# Editing a minibinder against a bacterial Se/S carrier-like protein

The starting design was a 72-residue minibinder with no reliably predicted position on its target, a bacterial putative Se/S carrier protein-like domain-containing protein. All structures and binding effects described here were computed, not measured.

Target sequence: MSEYGIVLFDTTQAAIKAEKALDQAGIKTKLIPVPRHISANCGISLRFDVTLIAVVESELAAKGVPVSAVLPLEQT

Starting binder: KKKKFKKNFKSIDEMLEVYRELRKEAAEILKKQGYDKLVKNLEDEGEEIEENPDPEIIKIMIDFLDAILNEQ

Co-folded model of the target and the binder:
């Protein structure tokens, strides 16, 4: 299991809003390009500590930020 | 929504120059909109890209930044 989780988005604006929302919640994130082995409608993703998946999902849902997926980064 | 950016780069240095300009312009817009932490994250990502440039990553970031400039 990797050390990171990732949030995928359908639009750049959703990714930006998510970064702001998680920062307000005190969750450390980093904007990264979507890894090559993952398919997404937007080429930008948010990386975070994999143990926080449930928290990230809850915060983004509470703030109304649309996401395509929230999942652990699997090694391939 | 694809936005136009230069696809014919002569070198990775040219790609970095375009990336730097787009990052600067996008940061101005985001800062005025109150996204100060996102601006700092983009600066940090920029430093990593400068230290270990990867053309594929730079193209993705250019597309990301171009979208910010064109979508509001």

Each design was made from the best so far, the incumbent, and compared with it. An edit was carried forward only if its design became the incumbent.

## Design 1: G34A

The G34A variant was predicted to bind worse. Binder Gly34 lay in a loop, where alanine may have restricted the backbone, but neither version docked reliably enough for contacts to explain the result.

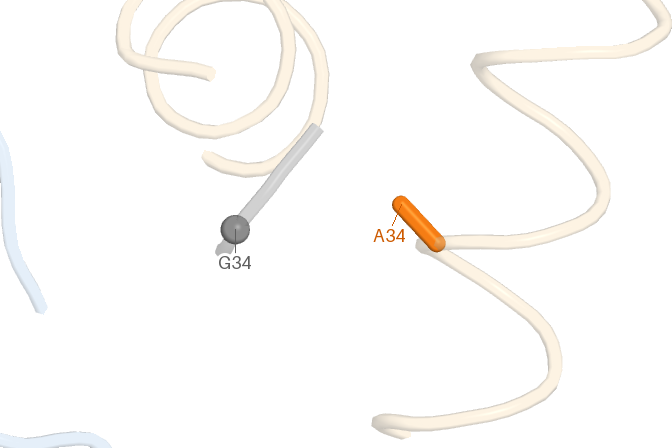
G34A, old binder laid onto the new pose, with the old side chain gray, the new one orange and no target residue (otherwise blue) close enough to draw. The close-ups each come from a single predicted structure, whose polar contacts are dashed; the text follows the consensus of the predictions, so the two can differ.

## Design 2: N41R

With N41R, the modelled complex seemed more loosely bound. Arginine put a long, positive side chain on the binder's second helix, yet the pose stayed uncertain and no partner could be assigned to it.

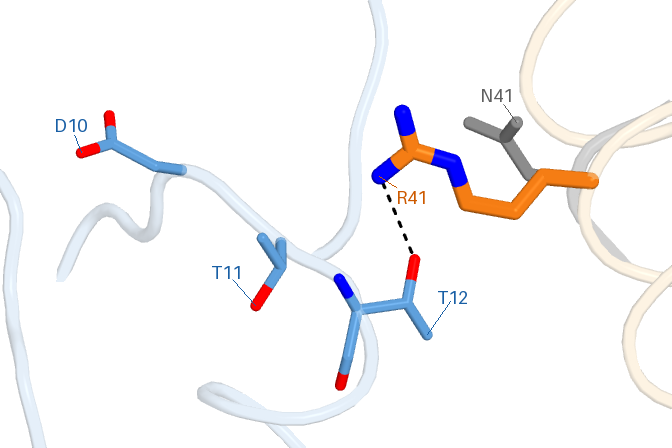
N41R with target Asp10, Thr11 and Thr12, old binder laid onto the new pose.

## Design 3: L38W

Given L38W, the binder was expected to bind worse. Tryptophan's large ring system replaced a leucine in the second helix. The binder still had no settled position, so the cause remained unclear.

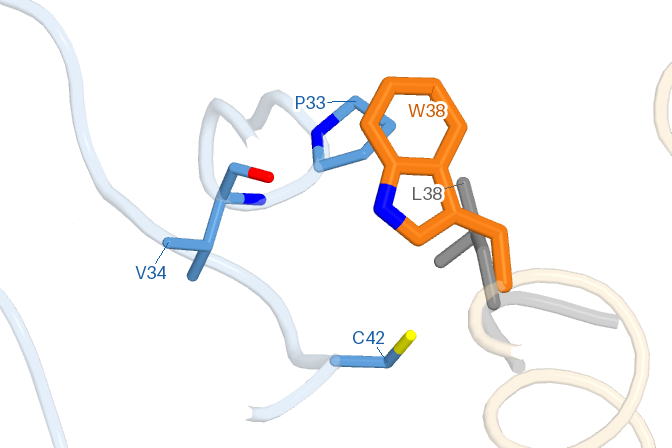
L38W with target Pro33, Val34 and Cys42, old binder laid onto the new pose.

## Design 4: L38R

Introducing L38R gave looser predicted binding. Exchanging the same hydrophobic leucine for a charged residue again left no dependable contacts to interpret.

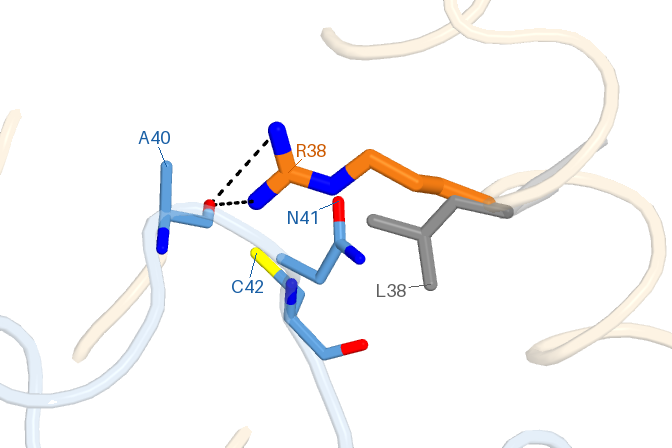
L38R with target Ala40, Asn41 and Cys42, old binder laid onto the new pose.

## Design 5: L38V

Predicted affinity after L38V stood about level with the incumbent's. This binder did take a defined pose, with the smaller Val38 against target Ile16, Glu19 and Leu31. A defined pose was not itself a gain, however, and Leu38 stayed.

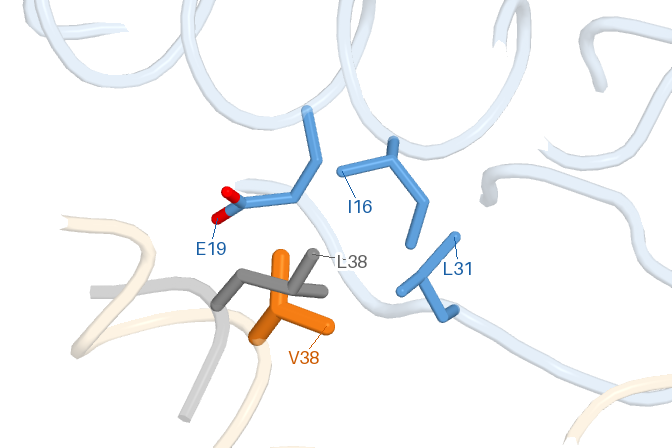
L38V with target Ile16, Glu19 and Leu31.

## Design 6: I68M

The I68M variant was computed to bind worse. Flexible methionine replaced branched isoleucine in the binder's third helix, and neither version had a trustworthy pose to show why this mattered.

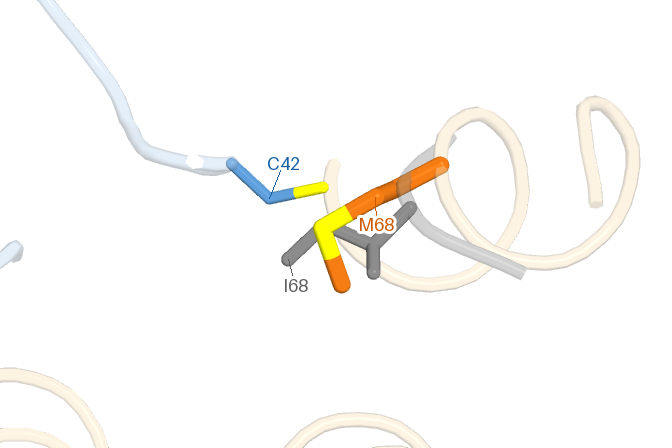
I68M with target Cys42, old binder laid onto the new pose.

## Design 7: N41K

With N41K, the modelled complex seemed far more tightly bound, and this design became the incumbent. The previously unplaced binder now docked, with Lys41 packing against target Glu19 and forming a salt bridge to it. Lys41 also hydrogen-bonded to the side chain and backbone of target Thr29.

Arginine had not helped here, so positive charge alone was probably insufficient. Lysine's compact ammonium group may have fitted among these oxygens better than arginine's broad, flat tip.

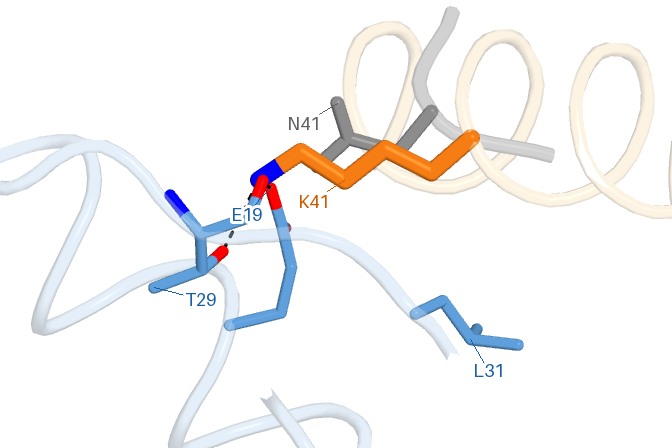
N41K with target Glu19, Thr29 and Leu31.

## Design 8: K41G

Given K41G, the binder was expected to bind far worse. Glycine had no side chain to reach target Glu19 or Thr29, and the defined pose disappeared, consistent with Lys41 acting as an anchor.

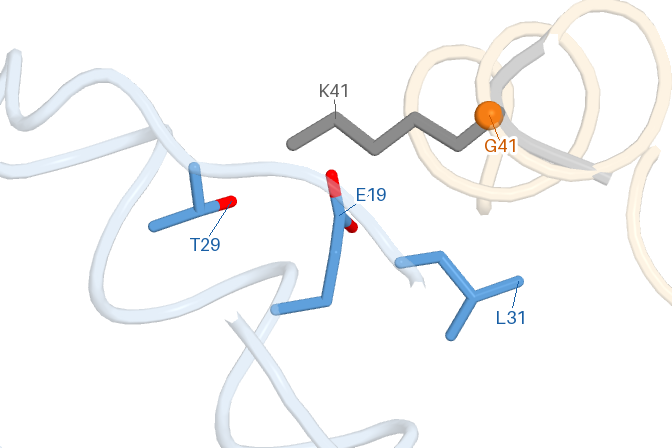
K41G with target Glu19, Thr29 and Leu31.

## Design 9: E71Y

Introducing E71Y left predicted binding about steady. Near the end of the third helix, binder Glu71 had only grazed target Thr12 and Gln13, and tyrosine merely brushed Gln13. Apparently little was lost, and the ring found little to pack against.

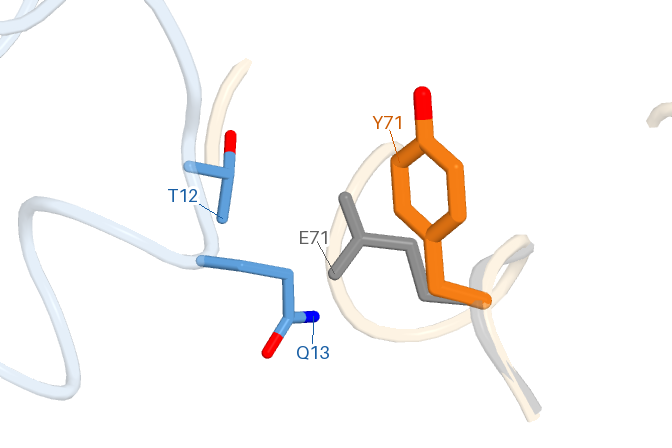
E71Y with target Thr12 and Gln13.

## Design 10: K41D

Predicted affinity after K41D stood far below the incumbent's, and the binder could no longer be placed reliably. Aspartate was probably too short to reach target Thr29 and would have faced Glu19 with a like charge. Of the residues tried at binder position 41, only lysine combined length with a compact positive tip.

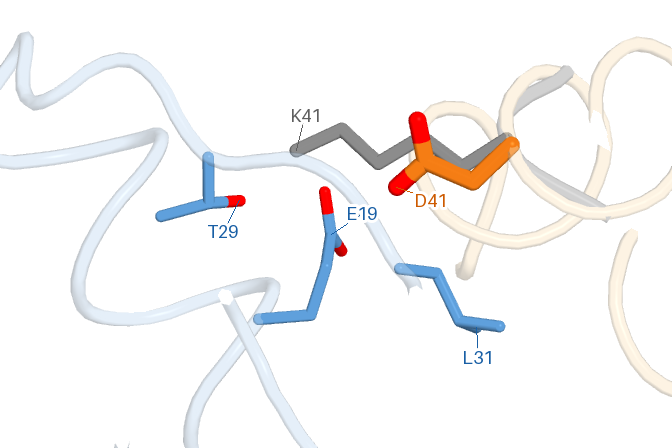
K41D with target Glu19, Thr29 and Leu31, variant laid onto the earlier pose.

## Design 11: I68H

The I68H variant was predicted to bind far worse. Binder Ile68 had rested against Ile16 on a target helix, whereas histidine left the pose unresolved. A polar ring was probably a poor partner for this hydrophobic residue. Methionine's earlier result, although on an unplaced binder, suggested that shape mattered too.

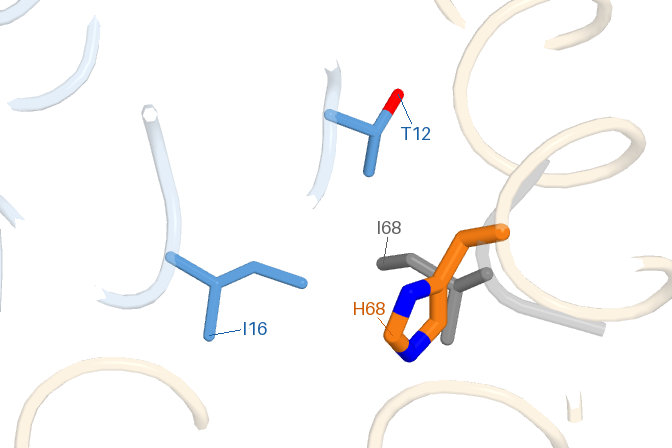
I68H with target Thr12 and Ile16, variant laid onto the earlier pose.

## Design 12: E56I

With E56I, the modelled complex seemed about as tightly bound. Glu56, in the binder's third helix, had leaned on target Arg36, while isoleucine made no lasting contact. That pairing therefore appeared dispensable despite its opposite charges.

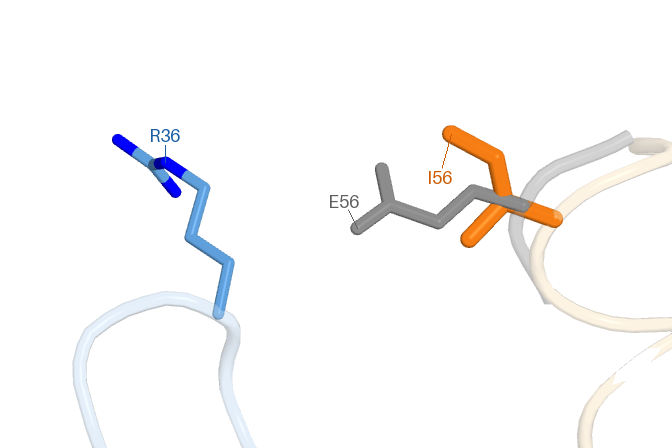
E56I with target Arg36.

## Design 13: A67E

Given A67E, the binder was expected to bind much as before. Both alanine and glutamate packed against target Thr12 from the third helix. This pose seemed to accommodate the longer, charged residue without benefiting, and Ala67 stayed.

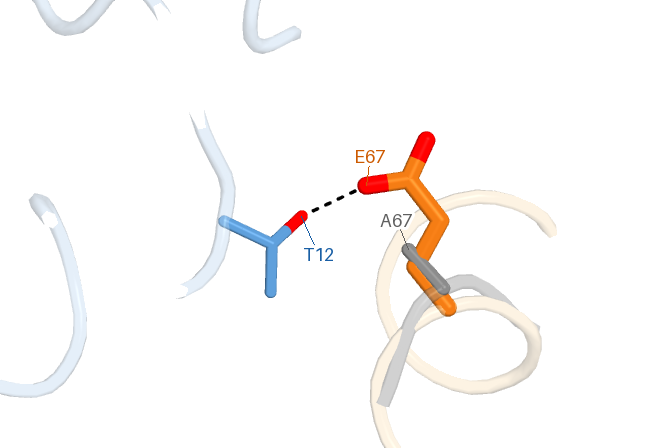
A67E with target Thr12.

## Design 14: L42F

Introducing L42F gave far looser predicted binding. Leu42, in the binder's second helix, had met Leu31 on a target strand, and with phenylalanine no clear pose remained. Since both residues are hydrophobic, the likelier problem was the bulk and rigidity of the ring.

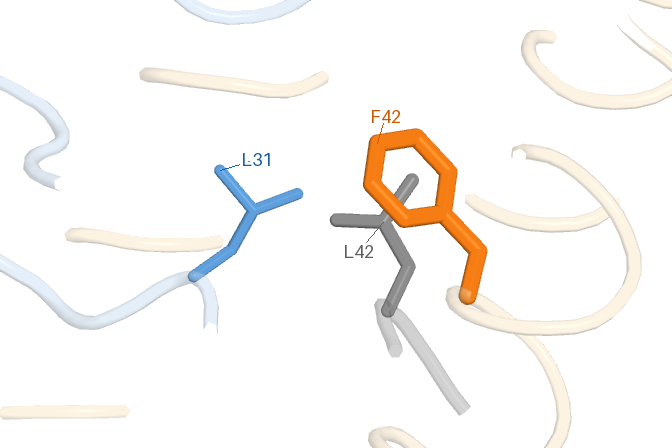
L42F with target Leu31.

## Design 15: F64L

Predicted affinity after F64L stood far below the incumbent's. Phe64, in the binder's third helix, had packed against target Thr12, Cys42 and Ile44. With leucine the docking became uncertain, plausibly because the smaller side chain could not span that surface. Leucine and phenylalanine had thus proved poor substitutes in both directions.

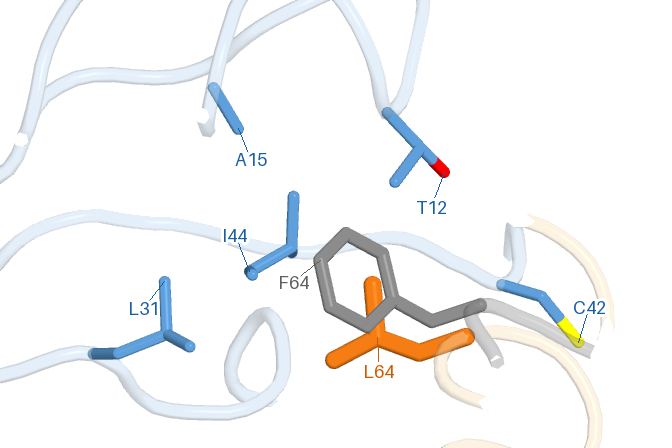
F64L with target Thr12, Ala15, Leu31, Cys42 and Ile44.

## Design 16: L65H

The L65H variant was predicted to bind better and became the incumbent, retaining N41K. Neither leucine nor histidine at this third-helix position touched the target consistently, so direct contacts did not explain the gain.

The pose shifted, however. Binder Gln33 gained a hydrogen bond to target Lys20, binder Leu38 came to rest on that lysine, and binder Tyr35 moved from target Ile16 to Gln24. The backbone hydrogen bond from binder Gly34 to target Lys20 was lost, as was the salt bridge from binder Lys37 to target Asp23. The benefit may have come indirectly from this reseating.

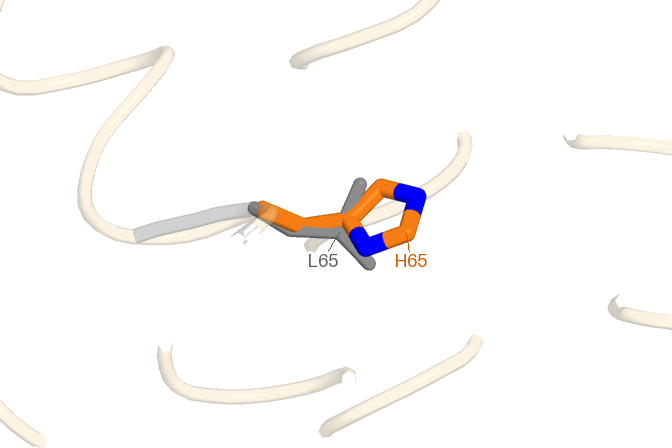
L65H, old binder laid onto the new pose, with no target residue close enough to draw.

## Design 17: E45K

With E45K, the modelled complex seemed more loosely bound. Glu45, in the binder's second helix, had only skimmed target Thr29, Lys30 and Leu31, whereas lysine hydrogen-bonded to the Leu31 backbone.

The binder also shifted, losing the newly gained contacts of its Gln33, Tyr35 and Leu38. Instead, its Leu30 and Tyr35 lay against target Ile16, and its Gly34 backbone again bonded to target Lys20. This rearrangement, or repulsion from target Lys30, may have outweighed the new hydrogen bond.

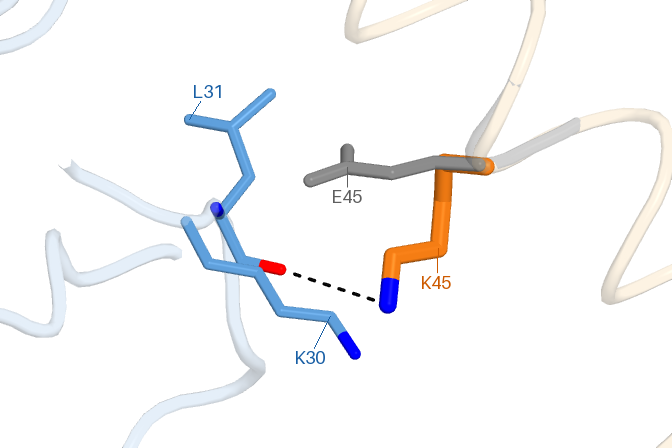
E45K with target Lys30 and Leu31, old binder laid onto the new pose.

## Design 18: A67E

Given A67E, the binder now carrying His65 was expected to bind far worse. Binder Ala67 had packed against target Thr12 and hydrogen-bonded through its backbone to target Gln13. Glutamate kept the packing and added a hydrogen bond to Thr12, but the Gln13 bond was lost.

The pose moved as well. Binder Tyr35 returned from target Gln24 to Ile16, binder Lys37 regained its salt bridge with target Asp23, and binder Gln33 and Leu38 let go of target Lys20. The same edit had been neutral before L65H, which suggested that glutamate suited the earlier seating but conflicted with the newer one.

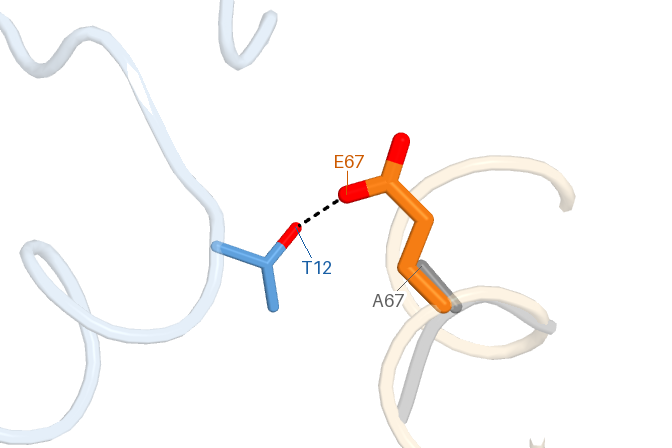
A67E with target Thr12, old binder laid onto the new pose.

## The final design: N41K+L65H

The best design overall was design 16, N41K+L65H. It had a confidently modelled interface and was predicted to bind far better than the start.

Final binder: KKKKFKKNFKSIDEMLEVYRELRKEAAEILKKQGYDKLVKKLEDEGEEIEENPDPEIIKIMIDFHDAILNEQ

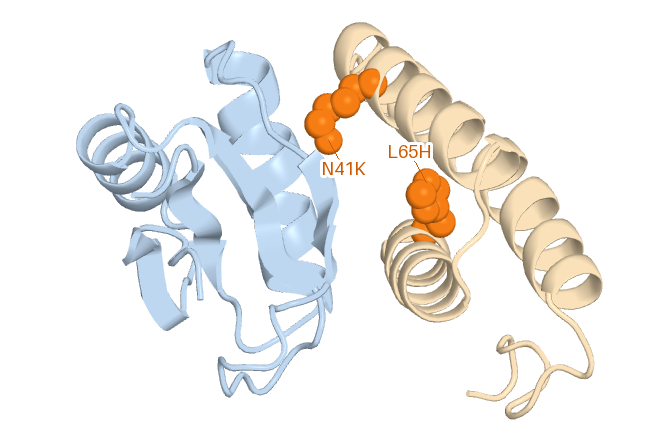
The whole final complex, target pale blue and binder pale orange, with the side chains changed by N41K+L65H as orange spheres.

## What this target wanted from a binder

The predictions favored lysine at binder position 41, paired with target Glu19 beside Thr29, together with closely fitted hydrophobic residues. In the final complex, the binder's aromatic Phe64 covered target Ala15, Ile16, Glu19, Leu31 and Ile44, and its branched Ile68 met Ile16. Leucine was preferred to phenylalanine at position 42. Binder Ile57, Ile60 and Met61 extended the packing along target Leu31 to Pro33, although they were never edited.

Polar contacts accompanied this core. Binder Glu48 formed a salt bridge with target Lys30, and binder Gln33 and Glu71 engaged target Lys20, though their individual contributions in this pose were untested. Histidine was favored over leucine at position 65, perhaps for the seating that placed binder Tyr35 and Leu38 against the target helix around Lys20.

The predictions argued against replacing binder Lys41, even with arginine, and against enlarging Leu42, shrinking Phe64 or exchanging Ile68 for histidine or methionine. With His65 present, they also disfavored lysine at position 45 and glutamate at 67, each of which gained a local hydrogen bond while contacts elsewhere were lost.